User: How can a binder cover a site that mixes charged arginines, exposed aromatic rings and a stretch of strands with small side chains? The target is a DUF4304 domain-containing protein from Stenotrophomonas.

Target sequence: MTQATQSMLKTLTDAVAADFAAAGFVLKRGRHFERVSASGRTHRYTVGLSKQKGWYSLHLTLGLLDRGLMAGVNAVLEQALRDEAFDYPETWPPAVVESTIKARVSKQVVAELTDWRSLRDEAETLEAFNARFGIWLRTFDSLEEVPEWQAQLTASVTLSLEWFRSVDAVDWIEANTDYPALYLLRRRAAHDALQSRYQALLERAPHAQEVRLFHKHLSGFAG

Starting minibinder: MTREELKSDIKSALHRADTDTFNEKMDAKDDGAPPETVEFYAQLHSIVESFTYEMIEILDKFFSS

In silico complex, binder last:
């Protein structure tokens, strides 16, 4: 990361720092604002910045993290990814397979948001939403070319806090996620709902083999 | 679906791919992954980012009415 890119990243994080501090967040590694909520989950707002062809691209990402839940989910996923029936490309060395598995089973994120249009008010036009918060989807050379960029970042804080409130619940996670939902249904012994959810996931999954193996190992999982 | 909604949907899908690959690269760096793994994700993000910019330029030209 160049010094100019680092300076731009600091300007962006400084613009939201006071609002997030007031909401109990702490800035980590210069790009992650995090807080632990009353539920014990972590709310994360991440600022990413890349530069290509002389333009910056902004990567604003929201995450709901749950270490305990994902430890359980990832234990089952690891068994699925290490199952002999799982096909890896023959050209992959064993070290690449191992690194891929470790990366997959170390993630603590239960839910993630990168398409901010899903947070638009029902009555709000796309044009109105983009006017108050369009920076997440555009490129720029300098912030001065983005109209009201500080107000747009303030809007992103408001939107993120609404999202965290809406998603930080076991009932929401069970209704709106894939592997965590299956794990939760198994844990509360909702076997008919588990089977129905599994079949729905299997029908739409581009990676049906992985889903089958996850379900196989979930069924044998003691907890 | 309007022309503006279609343009916005396509740009958002491209942005999602760009952001997802950027985040995988940064996670690999932050987690101290082997240099070969970091380089793989960096090359993946570079390819996706280049494709995204080319597609956005085409979309802007086509929908510039």
């Amino acid at each position: 990361m160049t010094q100019a890119t680092q300076s731009m990243l600091k300007t962006l994080t400084d613009a939201v720092a006071a609002d997030f501090a007031a909401a109990g967040f702490v800035l980590k590694r210069g790009r992650h604002f995090e807080r632990v909520s009353a539920s014990g989950r972590t709310h994360r707002y991440t600022v990413g910045l890349s530069k290509q062809k002389g333009w910056y691209s902004l990567h604003l990402t929201l995450g709901l993290l749950d270490r305990g839940l994902m430890a359980g989910v990832n234990a089952v996923l690891e068994q699925a990814l290490r199952d002999e029936a799982f096909d890896y490309p023959e050209t992959w060395p064993p070290a690449v397979v191992e690194s891929t598995i470790k990366a997959r089973v170390s993630k603590q994120v239960v839910a993630e948001l990168t398409d901010w249009r899903s947070l638009r008010d029902e009555a709000e036009t796309l044009e109105a939403f983009n006017a108050r918060f369009g920076i997440w989807l555009r490129t720029f050379d300098s912030l001065e070319e983005v109209p009201e960029w500080q107000a747009q970042l303030t809007a992103s804080v408001t939107l993120s806090l609404e999202w965290f409130r809406s998603v930080d619940a076991v009932d929401w996670i069970e209704a709106n996620t894939d592997y965590p939902a299956l794990y939760l249904l198994r844990r509360r012994a909702a076997h008919d709902a588990l089977q129905s959810r599994y079949q729905a996931l299997l029908e739409r999954a581009p990676h049906a083999q992985e889903v089958r193996l996850f379900h196989k190992h979930l069924s044998g999982f003691a907890g | 679906m309007t022309r503006e909604e279609l343009k916005s949907d396509i740009k958002s899908a491209l942005h999602r791919a760009d952001t997802d690959t950027f985040n995988e690269k940064m996670d690999a760096k932050d987690d101290g992954a082997p240099p070969e793994t970091v380089e793989f994700y960096a090359q993946l993000h570079s390819i996706v980012e280049s494709f995204t910019y080319e597609m956005i330029e085409i979309l802007d030209k086509f929908f510039s009415s």

Advisor: It has to bury nonpolar surface while giving polar groups partners to replace the water they lose. This binder approaches the task with two helices. All structures and binding changes here are computed, not measured. Each mutant is compared with the template, the best design so far.

User: What happens with F22V, D30Q and T37L in the binder?

Advisor: In the first helix, F22 lies against target G48, L49, S50 and H59, and D30 forms salt bridges with target R29 and R31. T37, in the second, grazes target S99. Predicted binding is far weaker. The mutant cannot be placed reliably, so no new contacts explain the loss.

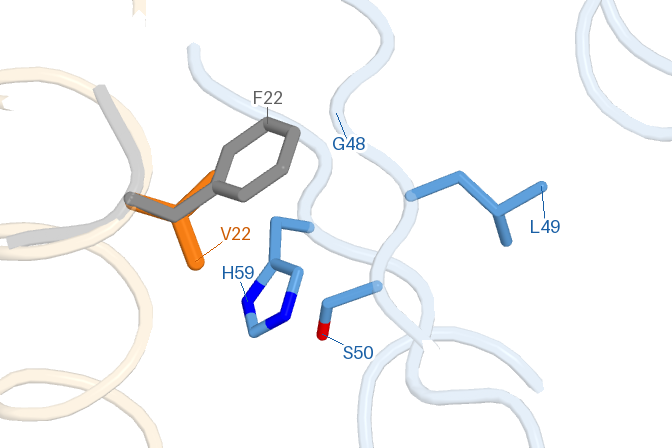
F22V beside target G48, L49, S50 and H59, with the old side chain gray, the new one orange and target residues blue. The close-ups each come from a single predicted structure, whose polar contacts are dashed; the text follows the consensus of the predictions, so the two can differ.

User: And S12Y?

Advisor: S12, in the first helix, hydrogen-bonds to target R117. Predicted binding is improved, and this mutant becomes the template. Y12 rests against target T114, D115, R117 and W136, hydrogen-bonding to T114 and the D115 backbone. The ring probably fills space that serine leaves open while still offering a hydroxyl.

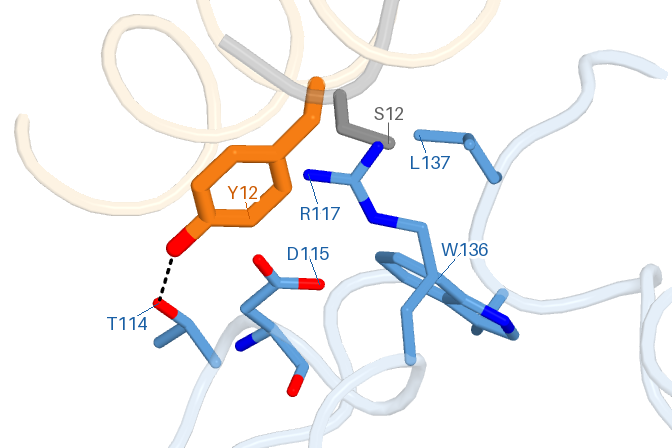
S12Y with target T114, D115, R117 and W136.

User: What about D30E with I56F?

Advisor: D30 pairs with target R29 and R31, while I56, in the second helix, has no lasting partner. The result is a predicted gain, and both mutations are carried forward. E30 keeps the salt bridges and adds a hydrogen bond to target H32, and F56 meets target L137 and R138. Greater reach may help at either position.

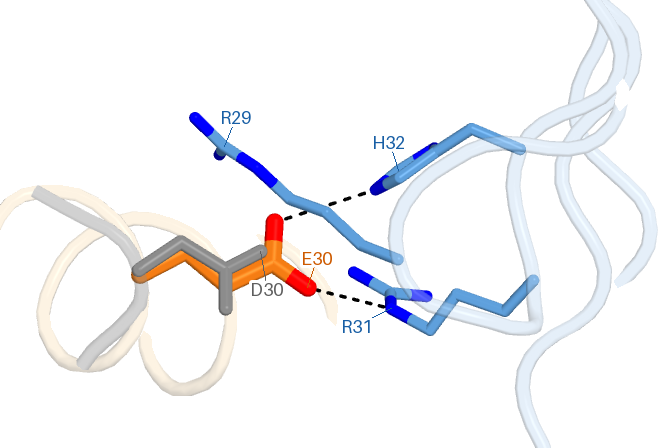
D30E with target R29, R31 and H32.

User: How does T19Y fare?

Advisor: T19, midway along the first helix, touches and hydrogen-bonds to target H59. The mutation is expected to hurt. Y19 contacts more residues and bonds to target E112, but the H59 bond disappears, as do those from binder S8 to target R117. The bulky ring may displace the helix.

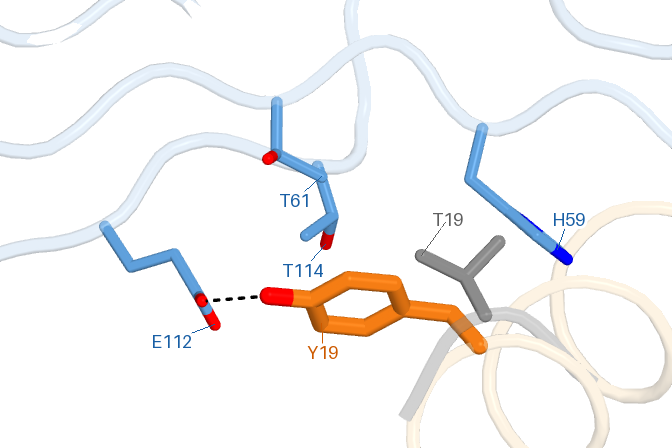
T19Y with target H59, T61, E112 and T114.

User: What if F22V comes with E36K?

Advisor: F22 covers target G48, L49, S50 and H59, whereas E36 only brushes target A95. This mutant is predicted to bind worse. V22 retains just H59, and K36 has no steady contact. Lost coverage of the strand is the likelier cause, though the charge reversal is not tested separately.

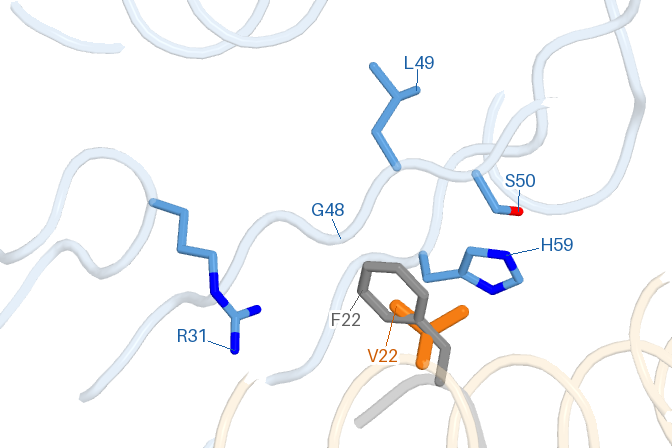
F22V with target R31, G48, L49, S50 and H59.

User: And F22N with E30H?

Advisor: F22 sits on that same patch, and E30 engages target R29, R31 and H32. Predicted binding is sharply reduced. N22 reaches only target H59, and H30 holds none of glutamate's partners. The size of the loss probably reflects giving up ring packing and charge pairing together.

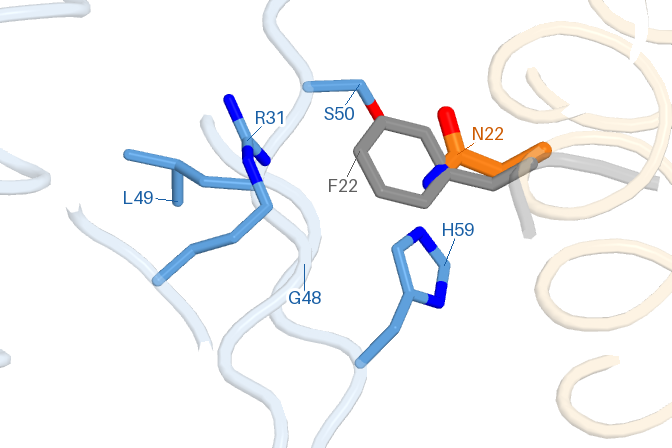
F22N with target G48, L49, S50 and H59.

User: What do N23M and S50N do?

Advisor: Binder N23 hydrogen-bonds to target T61, and binder S50 to target Q52. Predicted binding is essentially unchanged, so the template stays. Both bonds give way to glancing contacts, while binder M26 gains packing against target H32 and T46. Either that compensates, or the two bonds contribute little.

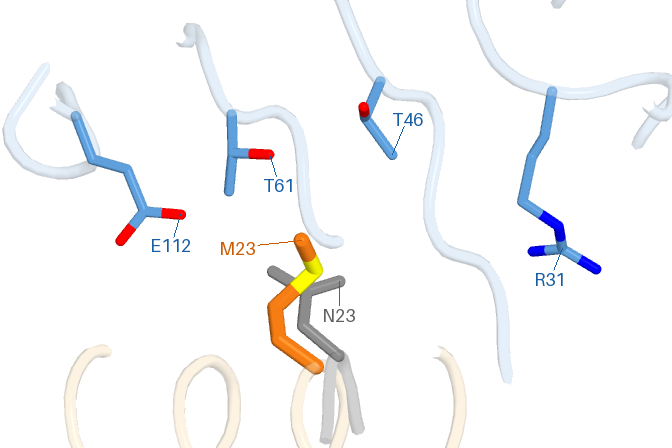
N23M with target R31, T46, T61 and E112.

User: How about T19V and F56Q?

Advisor: T19 bonds to target H59, and F56 leans on target L137 and R138. Predicted binding is weaker. V19 still touches H59 but lacks the hydroxyl to bond with it, and Q56 finds no stable partner. Either loss could be responsible.

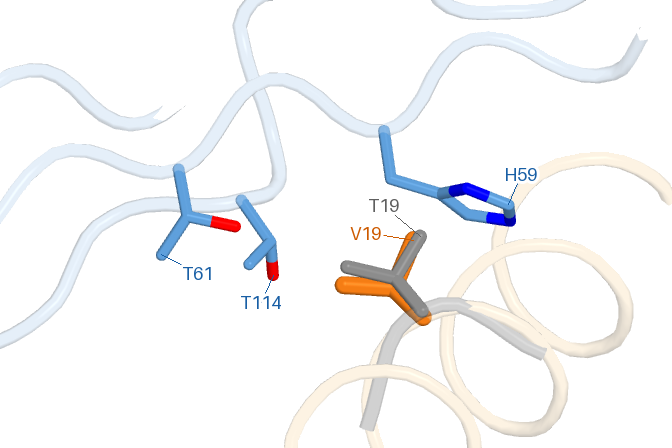
T19V with target H59, T61 and T114.

User: What comes of F22D with F56H?

Advisor: F22 covers the target strand around G48, and F56 covers target L137 and R138. There is a predicted loss. D22 hydrogen-bonds to target H59 but leaves G48, L49 and S50, and H56 makes no steady contact. A new polar bond apparently cannot replace the packing of two phenyl rings.

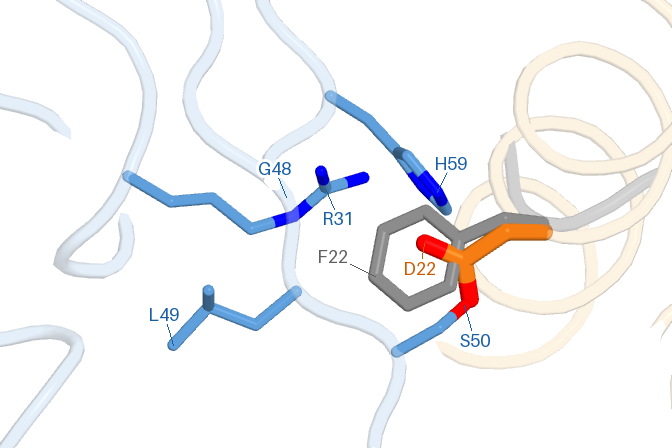
F22D with target G48, L49, S50 and H59.

User: And D9P alone?

Advisor: D9, in the first helix, forms a salt bridge with target R117. The mutant is predicted to bind much worse. P9 scarcely reaches R117, and binder S8 and K11 lose their hydrogen bonds to the target. Proline removes the charge and, lacking a backbone NH, probably distorts the helix too.

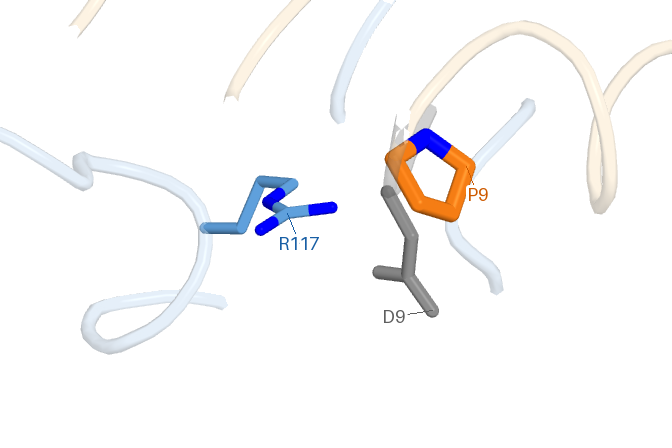
D9P with target R117.

User: What about R16L with D20S?

Advisor: R16 grazes target T114, and D20 sits near target E112, another negative charge. Predicted binding is reduced. L16 settles against target T114 and D115, and S20 has no steady partner, but binder E4 loses target L126 and N130. A shift along the helix may outweigh any relief of repulsion, though the contacts give no clear explanation.

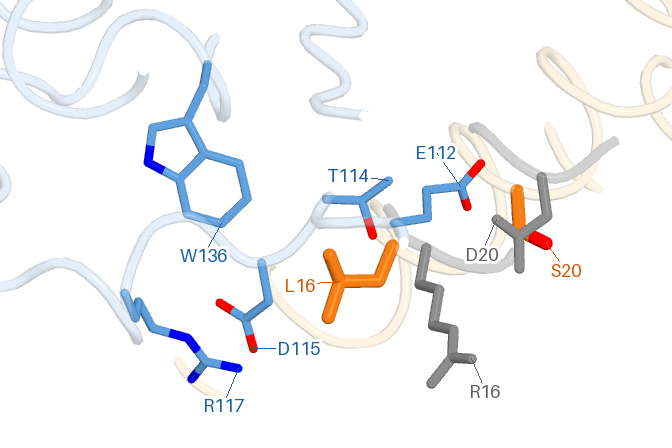
R16L and D20S with target E112, T114 and D115.

User: How does F40Y compare?

Advisor: F40, in the second helix, has no regular contact with the target. Predicted binding stays about level, and the mutation is not kept. Y40 only skims target W92, so the added hydroxyl seems to have little to do.

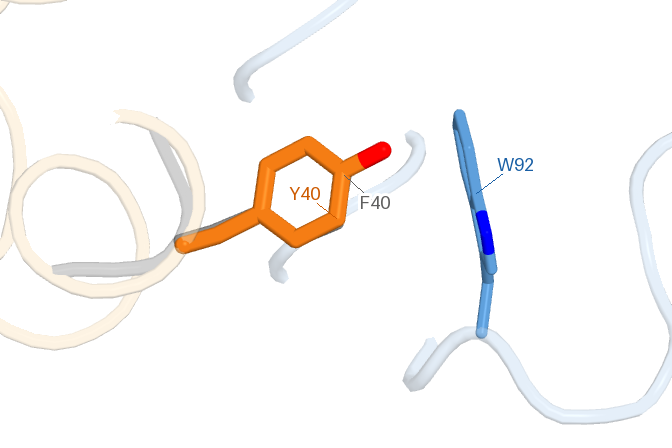
F40Y with target W92.

User: What happens with E5D, M26A and E30I?

Advisor: E5 touches target L126, M26 lies against target R31, and E30 pairs with target R29 and R31. The predicted loss is large. All three replacements make only faint contact. Isoleucine cannot form salt bridges, a plausible cause, but the two shortened side chains may share the blame.

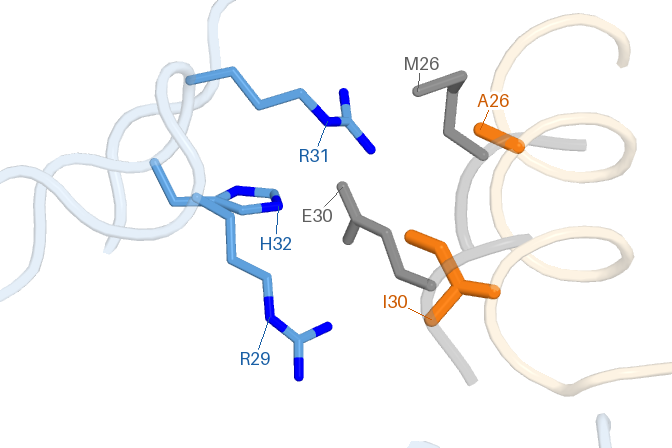
E30I and M26A with target R29, R31 and H32.

User: And H15L with E30N?

Advisor: H15 nestles against target W136 and L137 and bonds to the W136 backbone, while E30 holds the target's arginine pair. This combination is expected to hurt badly. L15 keeps the packing without the bond, and N30 loses its partners. Neutral polarity appears a poor substitute for the acid, although H15L may also contribute.

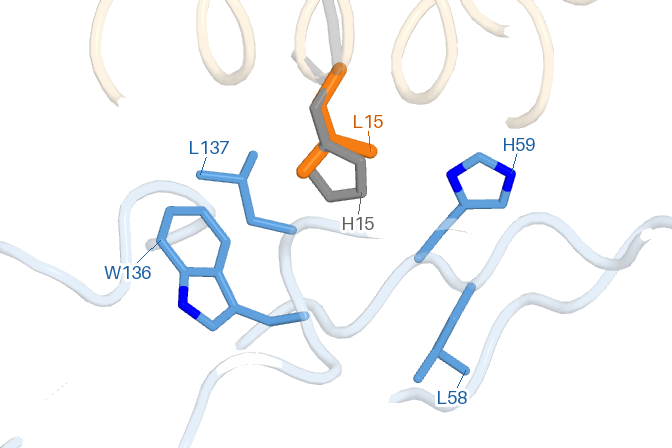
H15L with target L58, H59, W136 and L137.

User: What about Y12S, T37V and Y53H?

Advisor: Y12 contacts target T114, D115, R117 and W136, T37 bonds to target S99, and Y53 rests on target W55. Predicted binding is about the same, so the template stands. S12 bonds to target R117, V37 touches target V96 and S99, and H53 bonds to target W55 and T139. Since S12Y alone is predicted to help, the other mutations may offset its reversal.

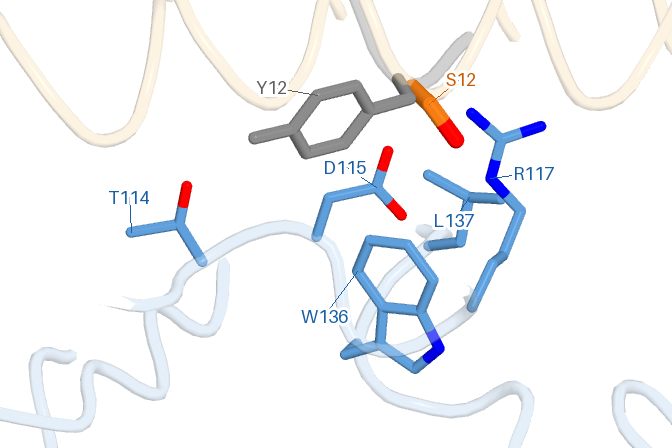
Y12S with target T114, D115, R117 and W136.

User: And E49N, S50G and Y53H?

Advisor: In the second helix, E49 bonds to target S50 and touches target Q52, binder S50 bonds to that same Q52, and Y53 lies on target W55. Predicted binding is stronger, and all three enter the template. N49 hydrogen-bonds to target Q52, W55 and S57, G50 makes little contact, and H53 keeps target W55 while bonding to T139. Smaller side chains may let this polar network form, but no single mutation can be credited.

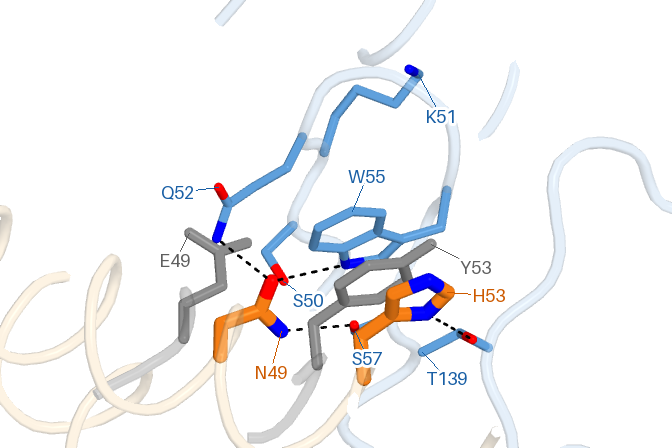
E49N and Y53H with target S50, Q52, W55, S57 and T139.

User: Which design comes out best overall?

Advisor: The one carrying S12Y, D30E, E49N, S50G, Y53H and I56F. It is predicted to bind far better than the start, with a confidently modelled interface.

Final sequence: MTREELKSDIKYALHRADTDTFNEKMDAKEDGAPPETVEFYAQLHSIVNGFTHEMFEILDKFFSS

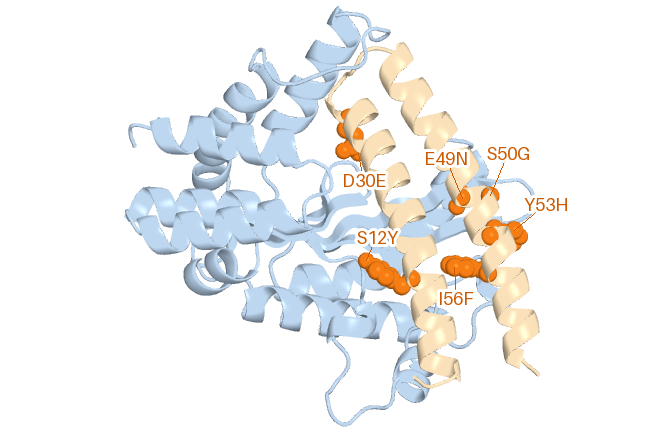
The final complex, with the target pale blue, the binder pale orange and side chains that differ from the start as orange spheres.

User: So what does this target want from a binder?

Advisor: The predictions favor aromatic rings at three binder positions: Y12 against target T114, D115, R117 and W136, F22 over target G48, L49, S50 and H59, and F56 on target L137 and R138. They also favor acids facing the arginines, with D9 at target R117 and E30 at target R29 and R31.

Compact hydrogen-bonding side chains complete the modelled interface: H15 at the target W136 backbone, T19 at target H59, and N49 and H53 around target W55, with a small residue at binder position 50. Of all these preferences, only those at positions 9, 12 and 19 rest on single mutations. Binder positions 23 and 40 appear more tolerant.

The predictions argue against proline at position 9, a bulky ring at 19, small or polar replacements for the phenylalanines at 22 and 56, and losing the negative charge at 30.